# Mutations in a minibinder against ribosomal silencing factor RsfS

The binder covers a surface of Deferribacterales RsfS where strands carrying hydrophobic and acidic side chains lie between a serine-containing loop and a helical stretch rich in aromatic residues. All structures and outcomes here are computed, and none is measured.

Target sequence: MAEDTLLKDIVQFLDDKKAEHIEIYKIAEKSSLADYLVIATANSNTHANSLADFILHELKGKKIEPQGLDGYRVSKWICIDFGYILLNIMCEDERNYYNLESIWGGCTKIDASQFIEAPQKQN

Starting binder, 92 residues: MEEEEEEKESLIKLLALFIKMVKEGKEDDEKLRKEFKKEVEKIQKELKLSKKRIILIIMNKAFELIFELEEKGDKKLVEIVIKVIEKIEELL

Predicted complex (target, then binder):
Amino acid sequence: MAEDTLLKDIVQFLDDKKAEHIEIYKIAEKSSLADYLVIATANSNTHANSLADFILHELKGKKIEPQGLDGYRVSKWICIDFGYILLNIMCEDERNYYNLESIWGGCTKIDASQFIEAPQKQN
Amino acid sequence: MEEEEEEKESLIKLLALFIKMVKEGKEDDEKLRKEFKKEVEKIQKELKLSKKRIILIIMNKAFELIFELEEKGDKKLVEIVIKVIEKIEELL
């Protein structure tokens, strides 16, 4: 319930700011790191940092702060730990190198589009 | 550039060392586990990485290796790497 709300917010914020290839894996069955692993692609270091800035700012306004943040302004992979959600904002080459979605693809994948209010999403 | 390369080298070396420990039947050796944990803490402090990110990278590399080993039919090494994954969160 509360987890669904935070997950929805993060996915919506990512989409609002044009993150690409947003994928959500339910990893609780294979790992104790989080319940959900969220992966999104940024088109540049600047875009990755802007996504992180936006999400952190919006969630702070809702009194939600991360438990951990690394890679911010120093890496092509920004990892933001919200406890039960582990958010990964990655530039395309870094995402391809680690290939996280292929390795974690055995977990249940949640369709990110269900959290995005887009009237053109039909069929 | 050199920080990302050192990060990757350090974490891959850590995975390889733990695989070797499991392969040799020493995964439960208390002295080696303490040394392993100290090395992880050193890497975490030097590279300013969260523990969860270190675990994610190591698990990602281990799963990637399992996928490759399964394609080759190397069931014994798959079992070893699975055990590494089961033990790594416990140690970190």
């Amino acid at each position: 319930m509360a987890e669904d709300t935070l997950l929805k917010d993060i996915v919506q914020f990512l989409d609002d700011k044009k993150a690409e290839h947003i994928e959500i894996y339910k990893i609780a069955e294979k790992s104790s790191l989080a319940d959900y692993l969220v992966i999104a692609t940024a088109n540049s270091n600047t875009h990755a940092n802007s996504l992180a800035d936006f999400i952190l700012h919006e969630l702070k306004g809702k009194k939600i702060e991360p438990q951990g943040l690394d890679g911010y302004r120093v890496s092509k992979w920004i990892c933001i730990d919200f406890g039960y959600i582990l958010l990964n904002i990655m530039c395309e080459d870094e995402r391809n190198y680690y290939n996280l979605e292929s390795i974690w693809g055995g977990c249940t994948k949640i369709d990110a589009s269900q959290f995005i209010e887009a009237p053109q999403k039909q069929n | 550039m050199e920080e990302e390369e050192e990060e990757k080298e350090s974490l891959i070396k850590l995975l390889a060392l733990f695989i070797k420990m499991v392969k040799e039947g020493k995964e439960d050796d208390e002295k080696l586990r303490k040394e392993f944990k100290k090395e992880v803490e050193k890497i975490q402090k030097e590279l300013k990485l969260s523990k969860k990110r270190i675990i994610l990278i190591i698990m990602n590399k281990a799963f990637e290796l399992i996928f490759e080993l399964e394609e080759k039919g190397d069931k014994k090494l798959v079992e070893i790497v699975i055990k590494v994954i089961e033990k790594i969160e416990e140690l970190l």

Each round mutates the template, the best design so far. Mutated residues belong to the binder, and their contact partners to the target.

1. K52F replaces a helix 3 lysine that forms a salt bridge with target D81 and hydrogen bonds to the backbone of L33 and G83. Predicted affinity decreases, and no reliable binding mode emerges. Phenylalanine can make none of these polar bonds, which probably explains the loss.

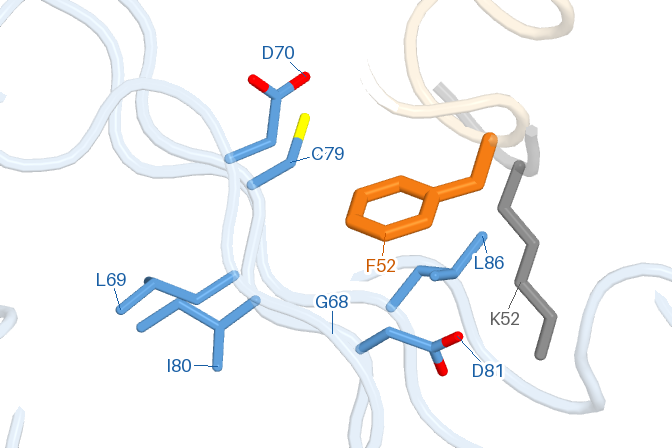
K52F near target D70, C79 and D81, with the old side chain gray, the new one orange and target residues blue. Here and below, any dashes link polar atoms that lie close in one sampled model; the description keeps to bonds found in a majority of the models.

2. K8M changes a helix 1 lysine lying against target Y97 and Y98. Predicted binding is essentially unchanged, and the template stays. Methionine keeps only Y97, while binder L56 gains target L100, perhaps an even exchange.

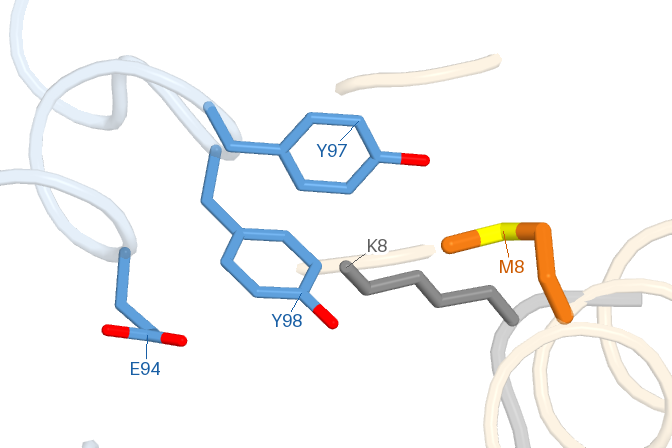
K8M beside target E94, Y97 and Y98.

3. E4F+K48R+L56Y alters a glutamate near target E94, a loop lysine grazing D70, and a helix 3 leucine nestled among L33, L37, W77 and W104. The variant comes out behind in the prediction, with no dependable placement. Tyrosine may be too bulky or polar for the leucine's site, though its effect is not isolated.

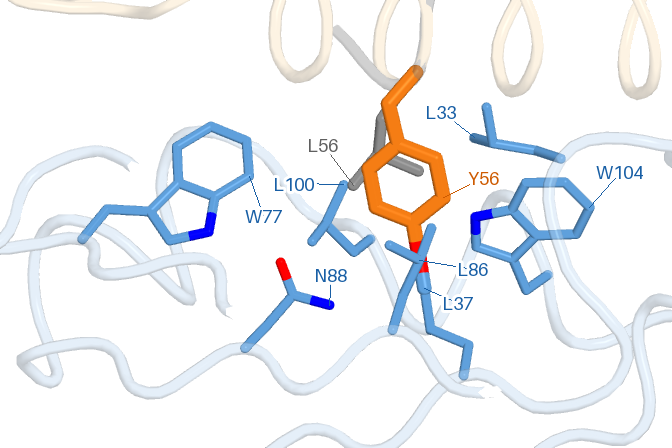
L56Y among target L33, L37, W77 and W104.

4. S50R+N60L replaces a loop serine hydrogen bonded to target D70 and a helix 3 asparagine bonded to the Y98 backbone. The pair is predicted to impair binding. The binder's position becomes uncertain, possibly because one or both larger side chains fit poorly.

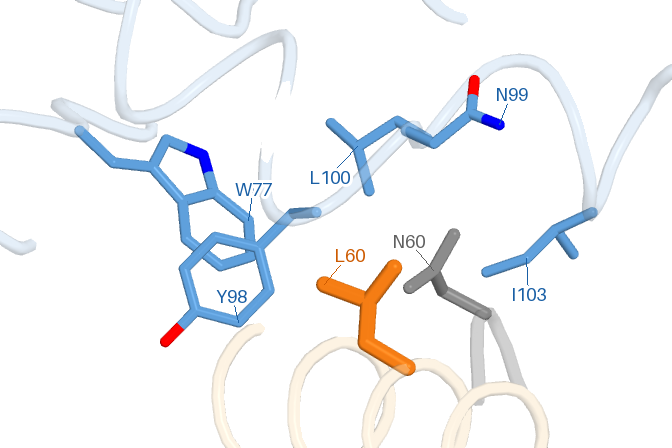
N60L near target W77, Y98 and I103.

5. R53F exchanges a helix 3 arginine that forms a salt bridge with target D70, rests on W77 and bonds to its backbone. Predicted affinity increases, and this becomes the template. The phenyl ring lies against D70, W77 and C79, while binder L56 loses target L33. Nonpolar packing on the strands appears to outweigh the lost polar bonds.

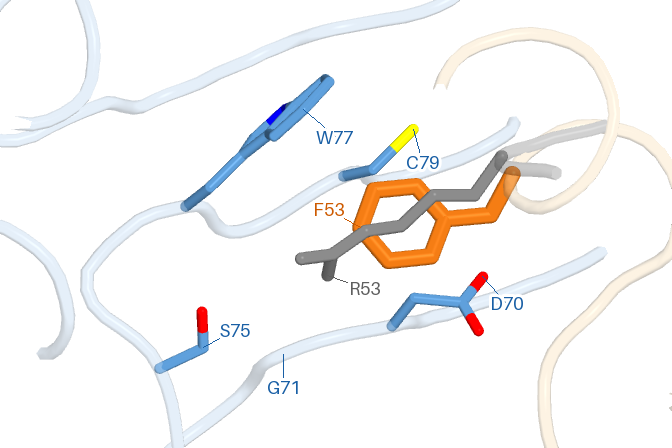
R53F beside target D70, W77 and C79.

6. S50K+I57M+N60W changes the serine bonded to target D70, an isoleucine on W77, and the asparagine touching Y98 and now I103. It is predicted to destabilize the complex severely, leaving no trustworthy arrangement. Crowding by tryptophan is one plausible cause among the three changes.

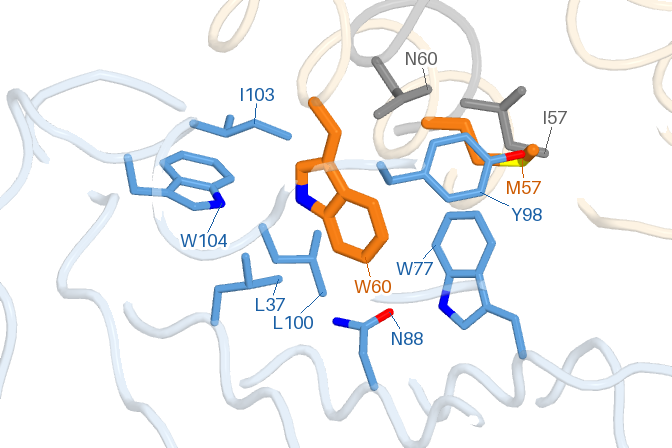
N60W and I57M near target W77, Y98 and I103.

7. E89D shortens a helix 4 glutamate hydrogen bonded to target S31 and S32. The prediction comes out level, so the template keeps E89. Aspartate still bonds to S31 and the S32 backbone, which apparently suffices.

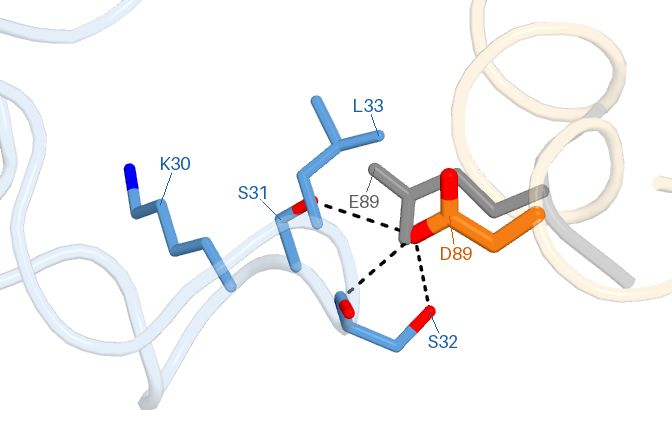
E89D beside target S31 and S32.

8. K8E+S50T changes the lysine, now only brushing target Y98, and the serine bonded to D70. Together they are predicted to improve binding, and both carry forward. E8 hydrogen bonds to Y97, while T50 preserves the D70 bonds and adds packing against G68 and D70. Binder L56 gains target L33 and L86, and binder N60 loses target I103. Either mutation could account for the gain.

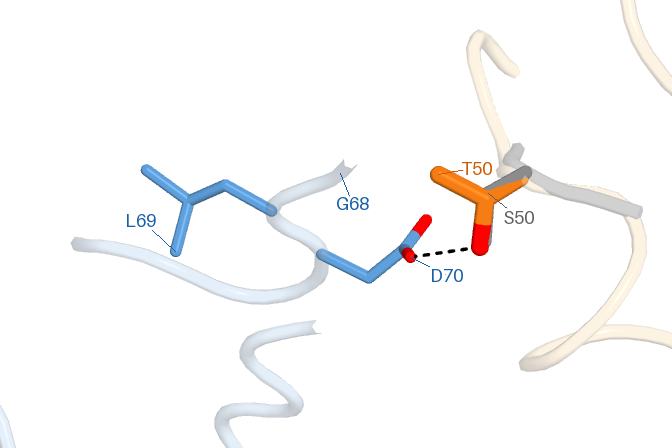
S50T beside target G68, L69 and D70.

9. L56G removes the side chain seated against target L33, W77 and L86. Predicted affinity decreases sharply, and the binder has no well-defined position. Glycine probably leaves a hydrophobic cavity and may also loosen helix 3.

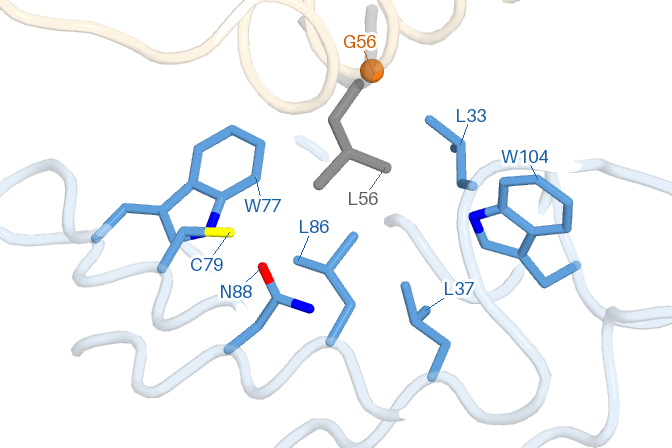
L56G, laid onto the earlier design's pose, among target L33, W77 and L86.

10. K52N+F53M+E64R replaces the lysine paired with target D81, the ring on D70, W77 and C79, and a glutamate skimming Y97. This variant falls far behind in the prediction, without a credible binding mode. Asparagine lacks lysine's charge and reach, a likely contributor alongside loss of the ring.

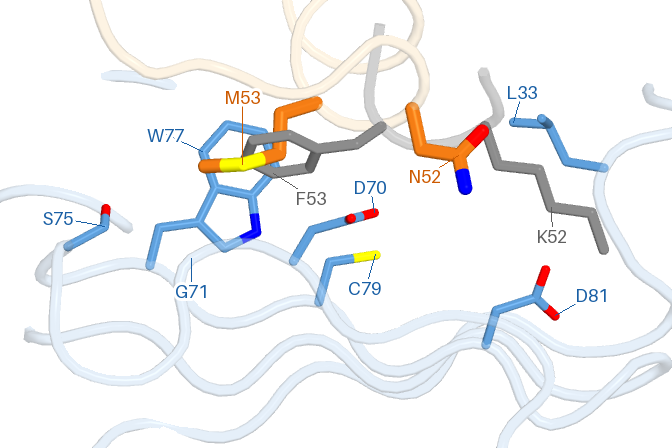
K52N and F53M near target D70, W77 and D81.

11. E8Q+F53D+F63W alters the glutamate bonded to target Y97, the ring on W77 and C79, and a helix 3 phenylalanine on I103. The set is predicted to impair binding greatly. The binder adopts a different pose, with W63 against W77, N99, L100 and I103, and neither Q8 nor D53 in lasting contact. Repulsion between D53 and target D70 may encourage the shift.

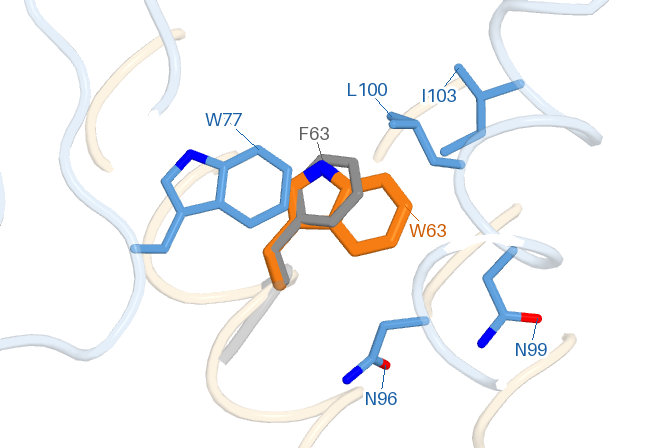
F63W near target W77, N99, L100 and I103, with the old binder laid onto the new pose.

12. E4P+F53A+F63N replaces a glutamate now bonded to target S75 and the K76 backbone, plus the rings on W77 and I103. Predicted affinity drops steeply, and no convincing complex forms. Two nonpolar contacts are presumably weakened, and proline may disturb helix 1.

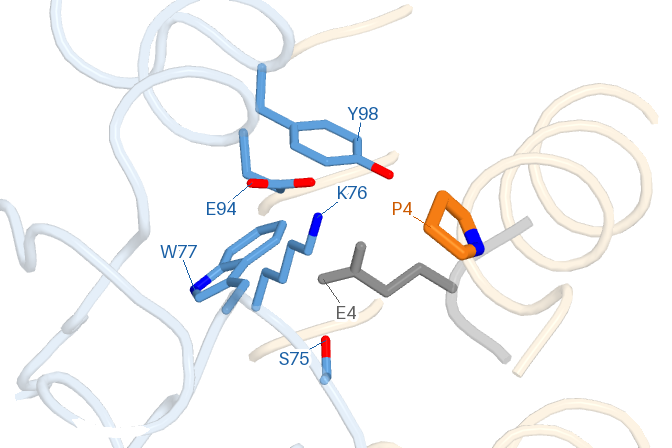
E4P near target S75, K76 and E94.

13. F53W+I57Y enlarges two helix 3 residues that both touch target W77. The pair is predicted to destabilize the complex strongly. W53 retains D70, W77 and C79, but Y57 contacts Y98 instead of W77, and binder E8 loses its bond to target Y97. The extra bulk may prevent close seating around W77.

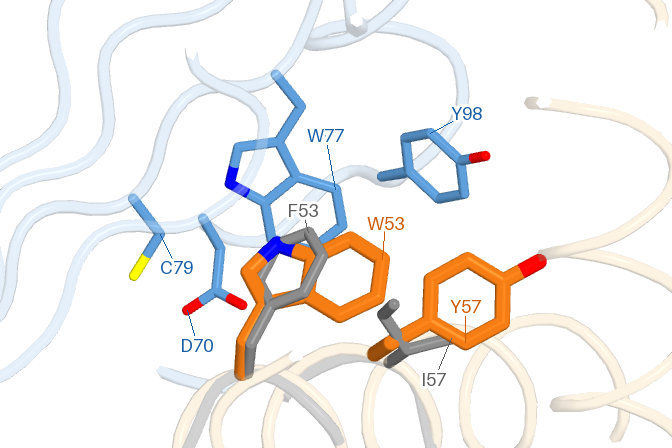
F53W and I57Y beside target D70, W77, C79 and Y98.

14. E4I+K52Y+M59W changes the glutamate bonded to target S75, the lysine paired with D81, and a methionine on W104. The prediction puts it far behind, with its placement unresolved. Losing the lysine's bonds plausibly contributes, as in round 1, though the other mutations may add to the cost.

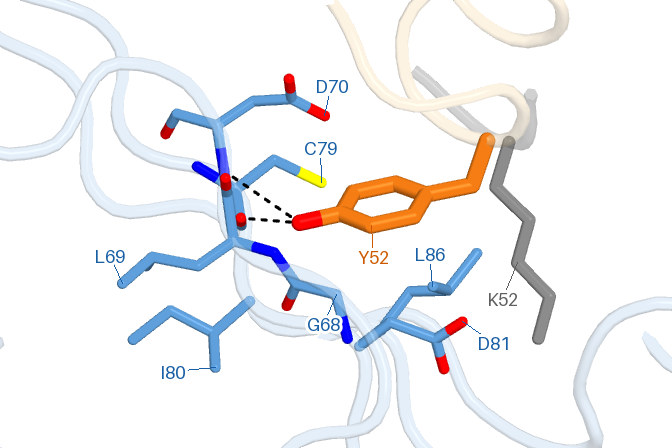
K52Y near target D70, C79 and D81.

15. E3K+N60A+F63M changes a helix 1 glutamate with no persistent partner, the asparagine bonded to the target Y98 backbone, and the phenylalanine on I103. Predicted affinity increases greatly, and all three enter the template. A60 rests on Y98, M63 reaches both S102 and I103, and K3 remains unengaged. A small residue at 60 and a flexible one at 63 may let helix 3 settle better, but their individual effects are unknown.

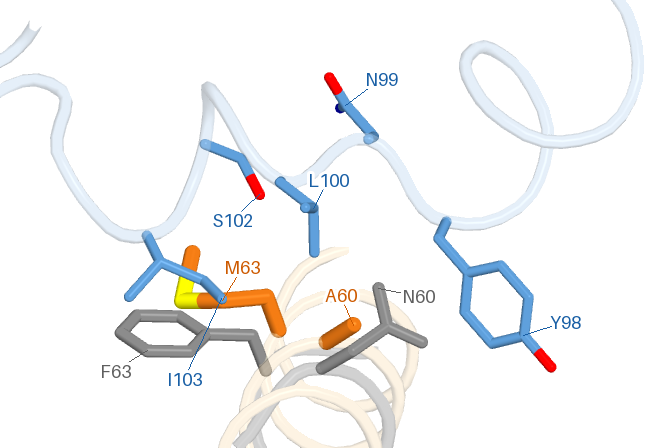
N60A and F63M beside target Y98, S102 and I103.

16. E8K+I80V replaces the glutamate now hydrogen bonded to target Y97 and Y98, and a helix 4 isoleucine without regular target contact. The variant comes out behind in the prediction. K8 only grazes the tyrosines, and V80 gains no partner. The lost bonds are a likely cause, although valine could also alter the binder's own packing.

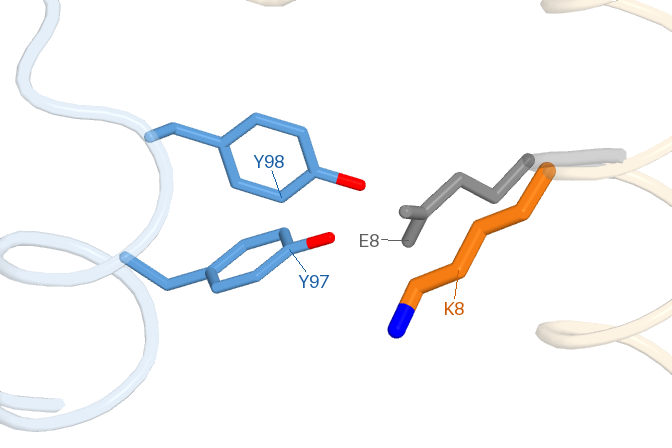
E8K beside target Y97 and Y98.

17. L49Q changes a loop leucine in marginal contact with target D70. It is predicted to impair binding. Glutamine touches D70 just as lightly, and binder E89 gains target L33, so the contacts do not explain the result.

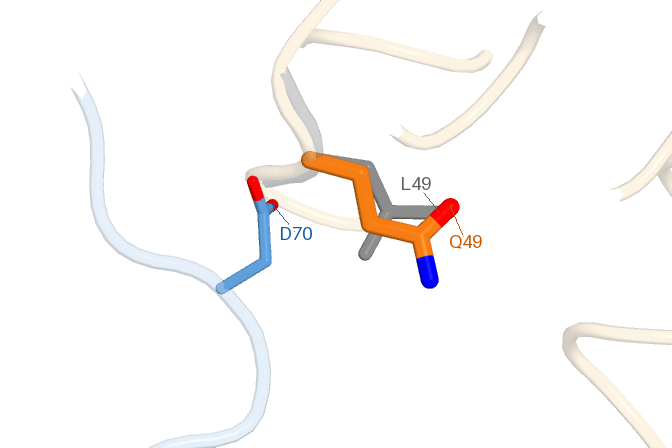
L49Q near target D70.

The best design is the round 15 template, E3K+K8E+S50T+R53F+N60A+F63M relative to the start. It comes out far ahead of the starting binder in the prediction, with a confidently modelled interface.

Final binder: MEKEEEEEESLIKLLALFIKMVKEGKEDDEKLRKEFKKEVEKIQKELKLTKKFIILIIMAKAMELIFELEEKGDKKLVEIVIKVIEKIEELL

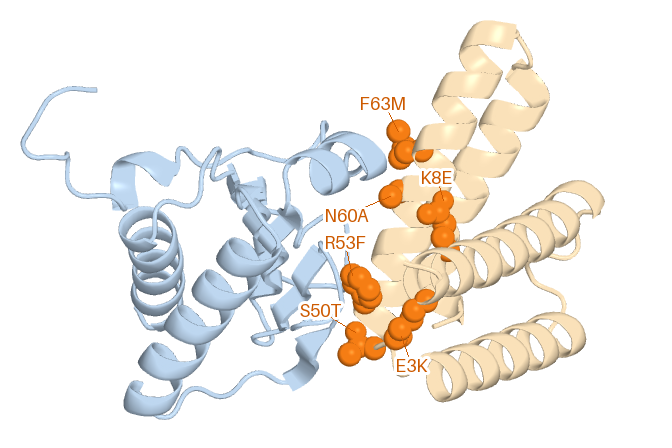
The final complex, with the target pale blue, the binder pale orange and side chains that differ from the start as orange spheres.

The predictions favor an interface carried by binder helix 3. Single mutations give the clearest support to lysine at 52 for target D81 and the nearby backbone, phenylalanine at 53 against W77 and C79, and leucine at 56 among L33, W77 and L86. Binder I55, I57 and M59 extend this nonpolar face. Combined mutations support alanine at 60 against target Y98, methionine at 63 against S102 and I103, threonine at 50 bonding to D70, and glutamate at 8 bonding to Y97 and Y98. At binder position 89, either acidic side chain suits target S31 and S32.

The predictions disfavor replacing binder K52, removing the L56 side chain, or putting glutamine at 49. Long basic residues at 50, larger residues at 60 and added bulk around target W77 also appear unfavorable, though that evidence comes only from combined mutations.